Side-chain changes in a minibinder designed against DNA polymerase III subunit epsilon

A helical phenylalanine, flanked in sequence by a serine and an aspartate, marked the site addressed on DNA polymerase III subunit epsilon from Heliobacteriaceae. The 63-residue minibinder met this site with its first and third helices. All structures and outcomes were computed, and none was checked by experiment.

Target sequence: MDFVAIDFETANSYRNSACAVGITIVKNGQIEASHAWLIRPPKLYFQFTFIHGITIDDVRHQPTFGDLWPTLLPYLQGQILAAHNVSFDKSVLAATLAYYQLPPLAASWLCTVELSRKAWPDLHNHKLNTVAEYLGVNLNHHEARSDSIAAAQIVLHAGRQSKSITIQDIIAKHDLTRYLMNYPEIS

Starting binder: DLKEKLKDIYDRFKEAFADGGSKDGEKELEKVMEEMKELAKKNPDNKEAKDLLQYIQEYRDKL

A model of the two together, with the target as the first chain:
Amino acid sequence: MDFVAIDFETANSYRNSACAVGITIVKNGQIEASHAWLIRPPKLYFQFTFIHGITIDDVRHQPTFGDLWPTLLPYLQGQILAAHNVSFDKSVLAATLAYYQLPPLAASWLCTVELSRKAWPDLHNHKLNTVAEYLGVNLNHHEARSDSIAAAQIVLHAGRQSKSITIQDIIAKHDLTRYLMNYPEIS
Amino acid sequence: DLKEKLKDIYDRFKEAFADGGSKDGEKELEKVMEEMKELAKKNPDNKEAKDLLQYIQEYRDKL
């Protein structure tokens, strides 16, 4: 079971305003590594510091997403990407790539919100912190590395519970085929 | 306390907005939007409430 979980934090309501990214790399059903980077967004305008704690001063001298992309791409290319609400993280990635005139990333996505709804339908909601608490996963919520680890753990727990060996097994056993391929058709 | 309510709304919005377009997700999104509007109305000068309402409305409108 191989995949990469990803989480973005955004500075403001513009989808290209990524100010942090966290990734968690899973190989052979094990978390191999986890990384996080602060990002200088296109505009130093912050609306969501109260959510994630990231300020203008934290990112003023950090690389832009365009600067960071050569470091990130080798981790993501050729991987299945997992996120807790793929619609959000996929749109942020697409918008920031477009802003820096970088090619779109062709990837298959797995939504851990939809996976957790199928795996644990009796939870009162499927927010990341609710699912993490249920699974006994430590979470510093709205911190990109910690959130990416929690998303990876959701996939791993769902896989173990369903006795799945591959992501394809998880998708089939949880009836996720209608939700996985949520990406633009780009040539 | 207000900041905690706003964080809860943000998290519920993101969960409700997840791909799948389920009827339950759409109902939760409507609940979240109504709660956010009420909270912003009760706190008309609070910057974080204004910003979050704007975010939710603009994000939803782009779908």

Each variant altered the binder and was compared with the baseline, the best design up to that point.

Lys7Asn with Ala18Met was predicted to be deleterious. Binder Lys7 had rested on target Ile51, and Ala18 on target Asn85 and Val113. The variant could not be placed reliably and was dropped. Methionine may have been too long for the space alanine filled, although either change could have been responsible.

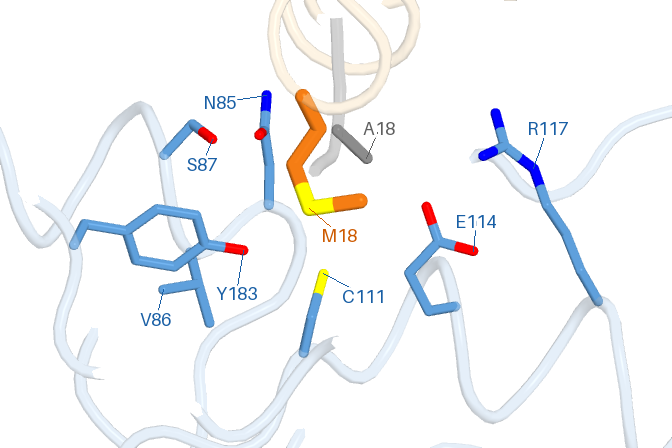
Ala18Met near target Asn85, Ser87 and Arg117, with the old side chain gray, the new one orange and target residues blue. Each close-up shows one of several predicted models, with close polar atoms joined by dashes; the text follows the consensus of the predictions, so the two can differ.

Glu48Phe with Glu58Ser gave a large predicted loss, and the starting design was retained. Binder Glu48 had lain against target Phe50, while Glu58 hydrogen-bonded to target Ser13. No dependable binding mode emerged, so crowding by the ring and the shorter reach of serine were only possible causes.

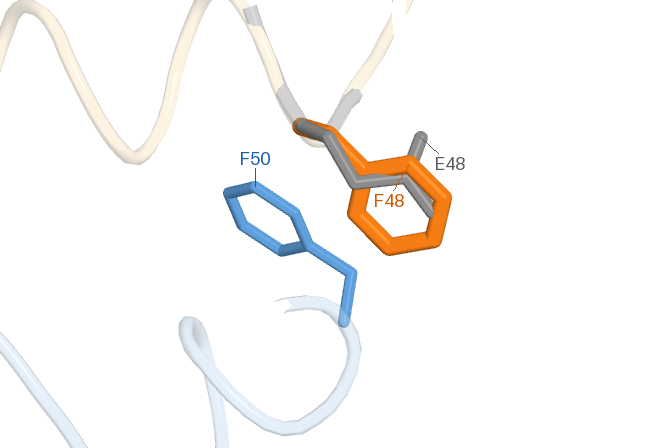
Glu48Phe beside target Phe50.

Ala18Asn with Tyr59Trp came out ahead in the prediction and became the baseline. Binder Tyr59 had packed against target Arg15 and Phe88 and hydrogen-bonded to Ser91. Tryptophan kept the packing, reached target Val92 and bonded to the Ser13 backbone instead, suggesting that a broad ring with a donor group suited this partly nonpolar surface. Binder Asn18 gave up alanine's contacts and only grazed target Ser87.

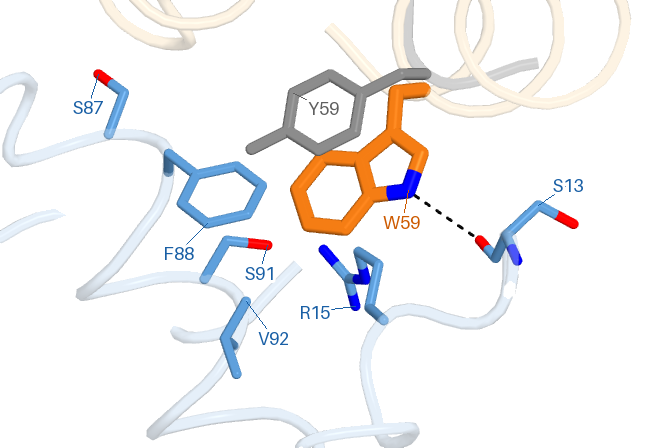
Tyr59Trp among target Ser13, Arg15, Phe88, Ser91 and Val92.

With Phe17Leu, Asp19Tyr and Leu52Gln, the modelled interface deteriorated sharply, and the baseline stood. Binder Phe17 had covered target Ser87 and Phe88, Asp19 had contacted Ser87, and Leu52 had brushed target Phe48. The variant had no credible placement. Losing the ring at 17 was one plausible cause among the three changes.

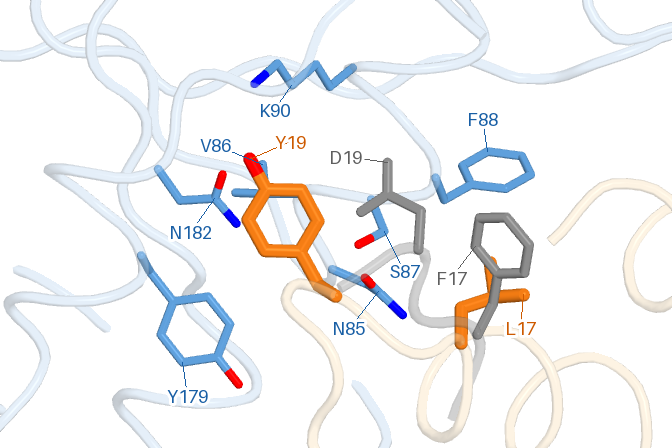
Asp19Tyr and Phe17Leu near target Asn85, Ser87 and Phe88, with the variant laid onto the earlier design's pose.

Glu58Lys with Asp61Ala was predicted to be beneficial, and both were carried forward. Binder position 58 exchanged a hydrogen bond to target Ser13 for packing on Ser13 and Tyr14, a role that suits the long hydrocarbon stem of lysine. Binder position 61 had no lasting target contact before or after, so any contribution from it was presumably indirect.

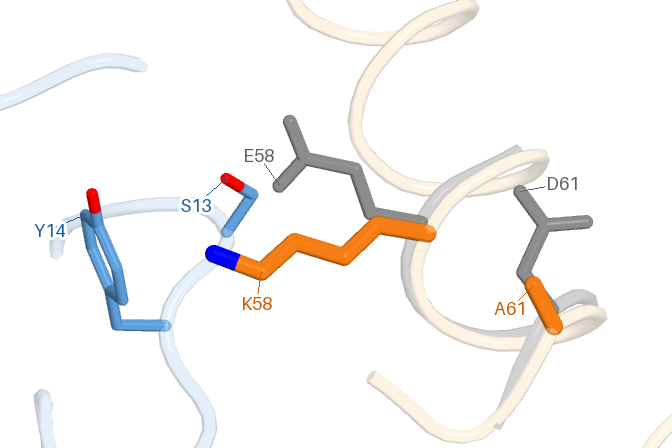
Glu58Lys and Asp61Ala, shown with target Ser13 and Tyr14.

Ala16Pro with Tyr55Phe came out behind in the prediction and was set aside. Binder Phe55 kept tyrosine's contacts with target Ser13 and Phe48 and added Phe88. Binder position 16 still only skimmed target Arg117, but neighboring Glu15 lost its packing on target Lys127. Proline lacks a backbone hydrogen-bond donor and may have disturbed the first helix.

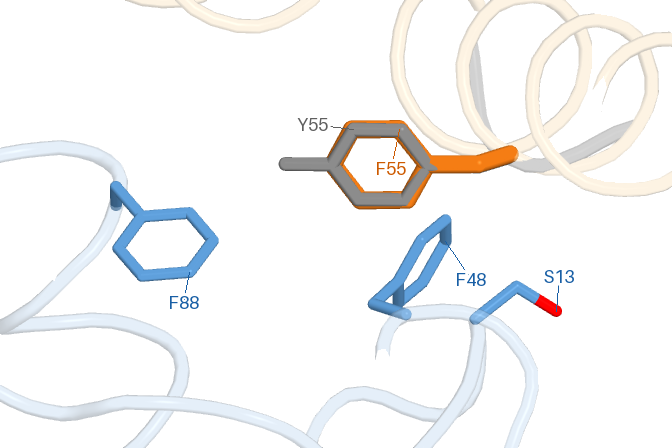
Tyr55Phe beside target Ser13, Phe48 and Phe88.

Arg12Gln with Asp19Lys made binding less likely, by the model, and neither was kept. Binder position 12 remained at the fringe of target Lys127. Binder Asp19 had formed a salt bridge with target Arg117, whereas lysine only bonded to target Ser87 through its backbone. Reversing the charge beside an arginine was the likelier cost.

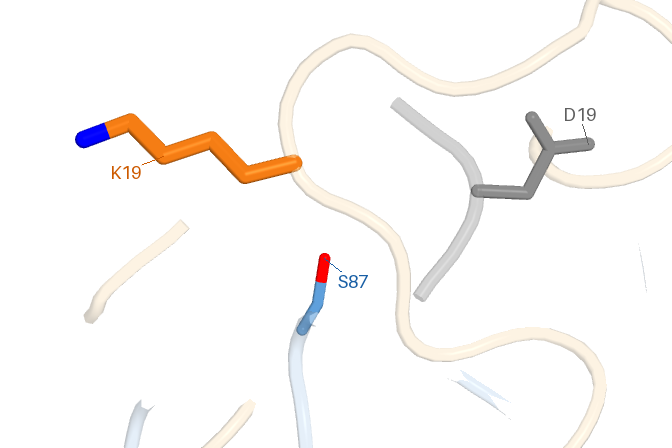
Asp19Lys near target Ser87, with the old binder laid onto the new pose.

Ala16Arg with Lys62Ile was predicted to be neutral, leaving the baseline unchanged. Both binder positions moved from glancing contact to packing, Arg16 on target Arg117 and Ile62 on target Arg15. Repulsion between binder Arg16 and target Arg117 may have offset the added contact.

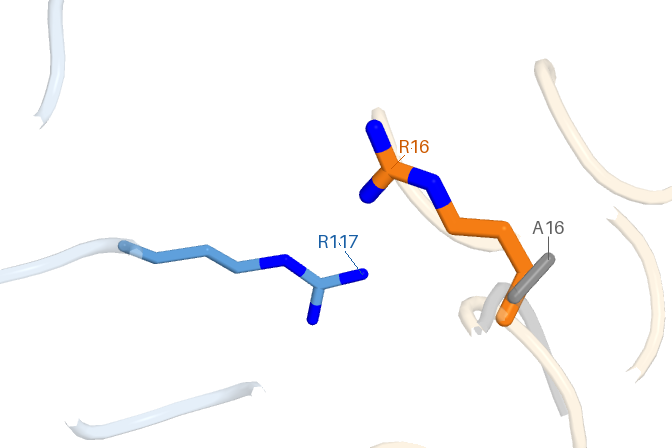
Ala16Arg beside target Arg117.

Tyr10Arg with Glu15Tyr fell far behind in the prediction and was discarded. Binder Tyr10 had packed on target Ile51 and His142. Binder Glu15 had paired with target Arg117 and bonded to the His126 backbone. The model found no convincing placement, perhaps because the variant put charge on a nonpolar contact while replacing an acid with a bulky ring among basic residues.

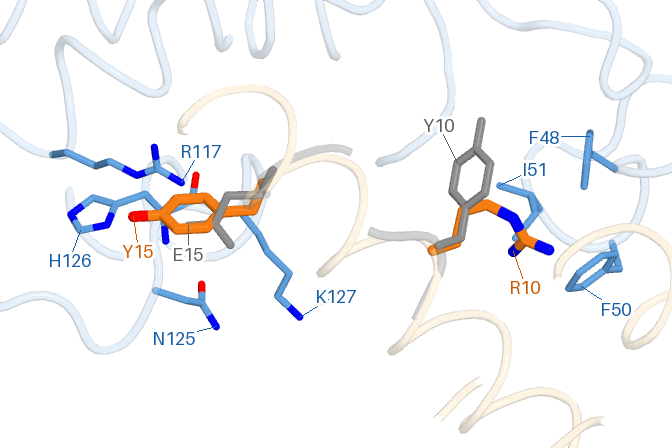
Glu15Tyr and Tyr10Arg near target Ile51, Arg117, His126 and Lys127, with the variant laid onto the earlier design's pose.

Asp8His with Glu48Ser produced a predicted loss and was not adopted. The salt bridge from binder position 8 to target Lys127 became a hydrogen bond, which probably offered less attraction. Binder Ser48 still touched target Phe50, against which binder Lys3 gained contact and Lys7 lost it.

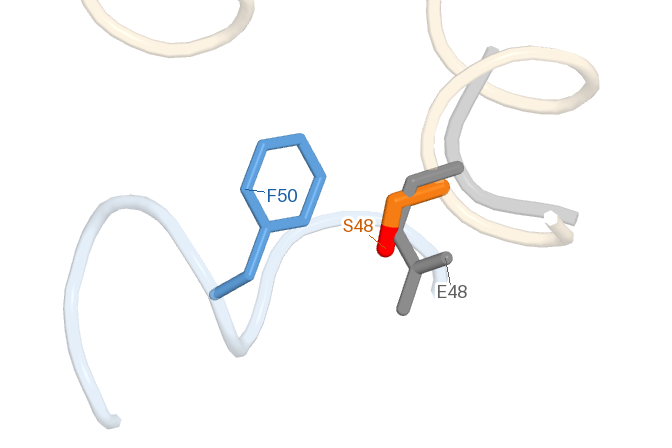
Glu48Ser beside target Phe50.

Asp11Leu with Trp59Arg was predicted to be strongly deleterious, so the baseline was retained. Binder Asp11 had hydrogen-bonded to target His142, and Trp59 had covered target Arg15 and Phe88. No reliable complex was obtained. Leucine could not supply that hydrogen bond, and arginine would have brought a like charge toward target Arg15, but the two effects were not separated.

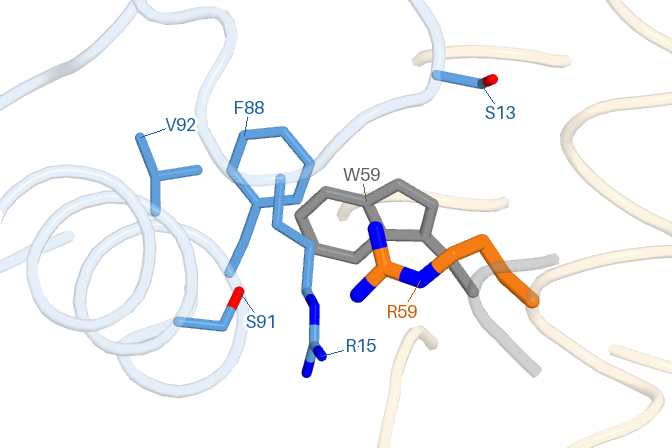
Trp59Arg among target Ser13, Arg15, Phe88, Ser91 and Val92.

With Gln54Glu and Tyr55Phe, the modelled interface improved, giving a new baseline. Binder Glu54 kept the hydrogen bond to target Gln47 and added one to Ser13, as befits an accepting carboxylate. Binder Phe55 again reached target Phe88, while Phe17 gained packing there and Lys58 bonded to target Ser13. The recurrence of Tyr55Phe suggested that proline had caused the earlier loss, without showing that phenylalanine helped alone.

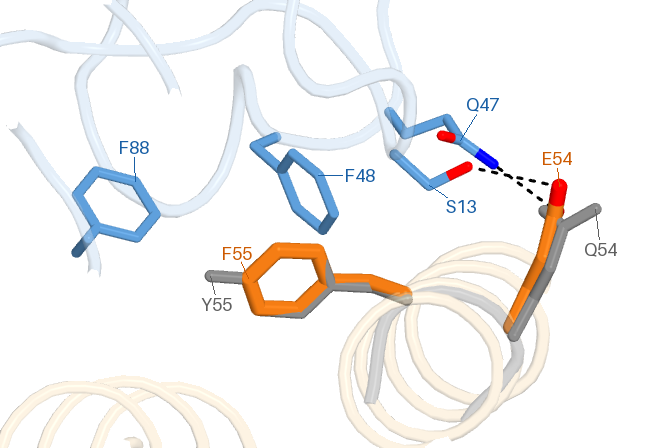
Tyr55Phe and Gln54Glu with target Ser13, Gln47, Phe48 and Phe88.

Phe17Tyr, Glu48Asp and Leu52Val together yielded a predicted gain and were all carried forward. Binder Tyr17 stayed on target Ser87 and, now bearing a hydroxyl, bonded to Arg15, but gave up Asn85 and Phe88. Binder Asp48 remained on target Phe50, where Val52 and Lys3 joined it. Better enclosure of that ring may have helped outweigh losses along the first helix, including the bond from binder Glu15 to the target His126 backbone.

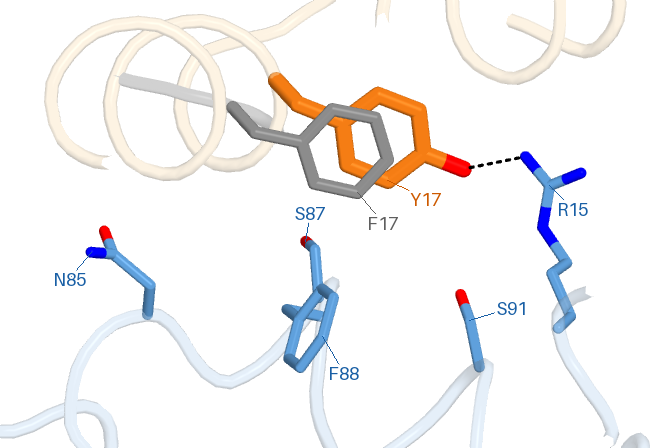
Phe17Tyr among target Arg15, Asn85, Ser87 and Phe88.

Asp11Ser with Lys14Phe was much less likely to bind, by the model, and was dropped. Binder position 11 lost its hydrogen bond to target His142 and packed on Lys127 instead. Binder Phe14 kept lysine's contact with target Phe88 and added Asn85, yet binder Asn18 came away from target Ser87. The rigid ring may have shifted the helix.

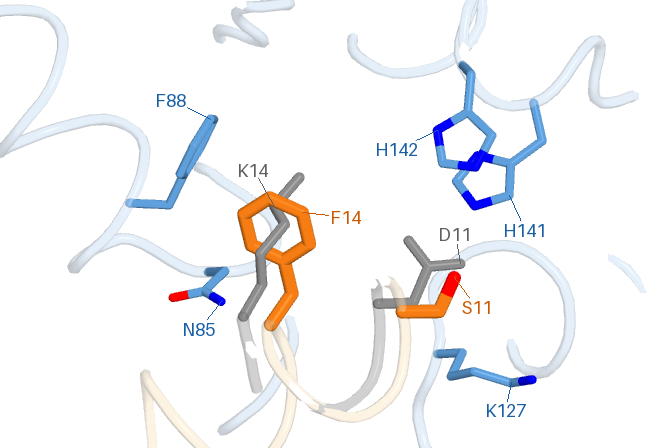
Lys14Phe and Asp11Ser with target Asn85, Phe88, Lys127 and His142.

Lys7Ile with Glu15Gln left the prediction essentially level, and the baseline stayed. Binder Ile7 held target Phe50 but lost Ile51. Binder Gln15 replaced the salt bridge to target Arg117 with a hydrogen bond, bonded to the His126 backbone and added packing on Asn85. A neutral polar group thus appeared able to stand in for the acid.

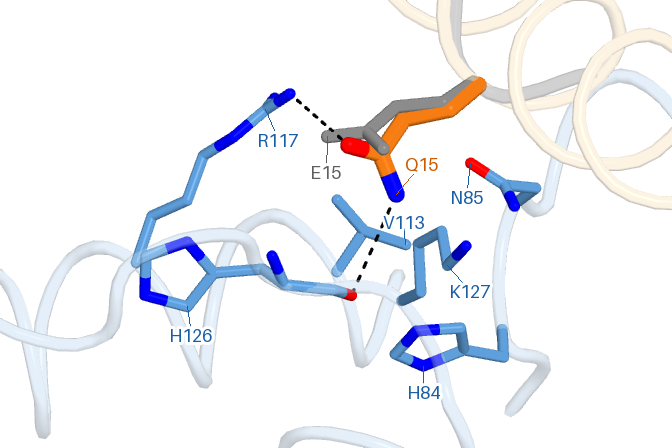
Glu15Gln among target Asn85, Val113, Arg117 and His126.

Lys14Phe, Asp48Tyr and Lys62Val brought a large predicted loss and were not retained. Binder Tyr48 still met target Phe50, while Val62 largely withdrew from target Arg15. Binder Phe14 again lay on target Asn85 and Phe88, and binder Asn18 lost its hold on target Ser87 and Arg178. This repeated displacement cast suspicion on Phe14, although it was never tried alone.

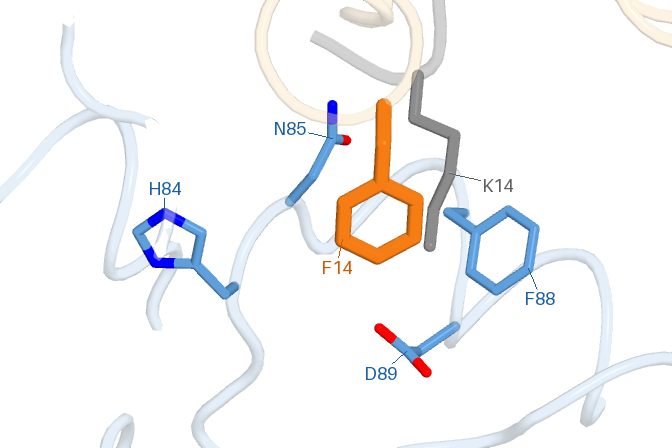
Lys14Phe beside target Asn85 and Phe88.

The best design carried Phe17Tyr, Ala18Asn, Glu48Asp, Leu52Val, Gln54Glu, Tyr55Phe, Glu58Lys, Tyr59Trp and Asp61Ala. It came out far ahead of the start in the prediction, with a confidently modelled interface.

Final binder: DLKEKLKDIYDRFKEAYNDGGSKDGEKELEKVMEEMKELAKKNPDNKDAKDVLEFIQKWRAKL

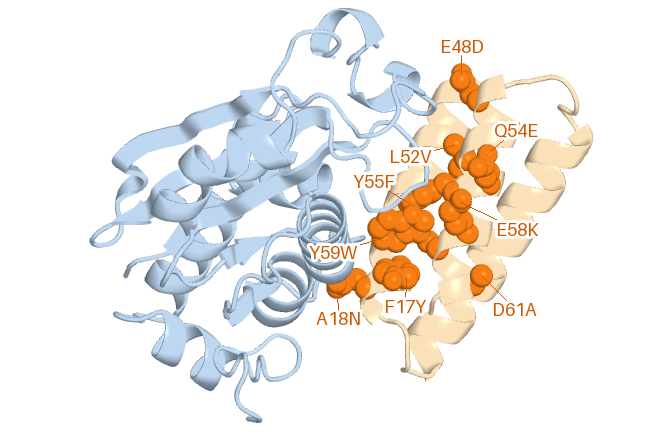
The final complex, with the target pale blue, the binder pale orange and side chains that differ from the start as orange spheres.

Although no change was isolated, the predictions favored aromatic binder residues at 10, 17, 55 and 59, covering target Ile51, Ser87, Phe48 and Phe88, with lysine stems at 14 and 58. Around target Phe50, they favored compact side chains at binder positions 48 and 52. The preferred polar partners were binder Asp8 for target Lys127, Asp11 for His142, Asn18 for Ser87, and Glu54 for Ser13 and Gln47. Target Arg117 was best met by binder Asp19 and glutamate or glutamine at 15.

The predictions disfavored variants with rings at binder positions 14, 15, 19 or 48, proline at 16, methionine at 18, or positive charge at 10, 19 or 59.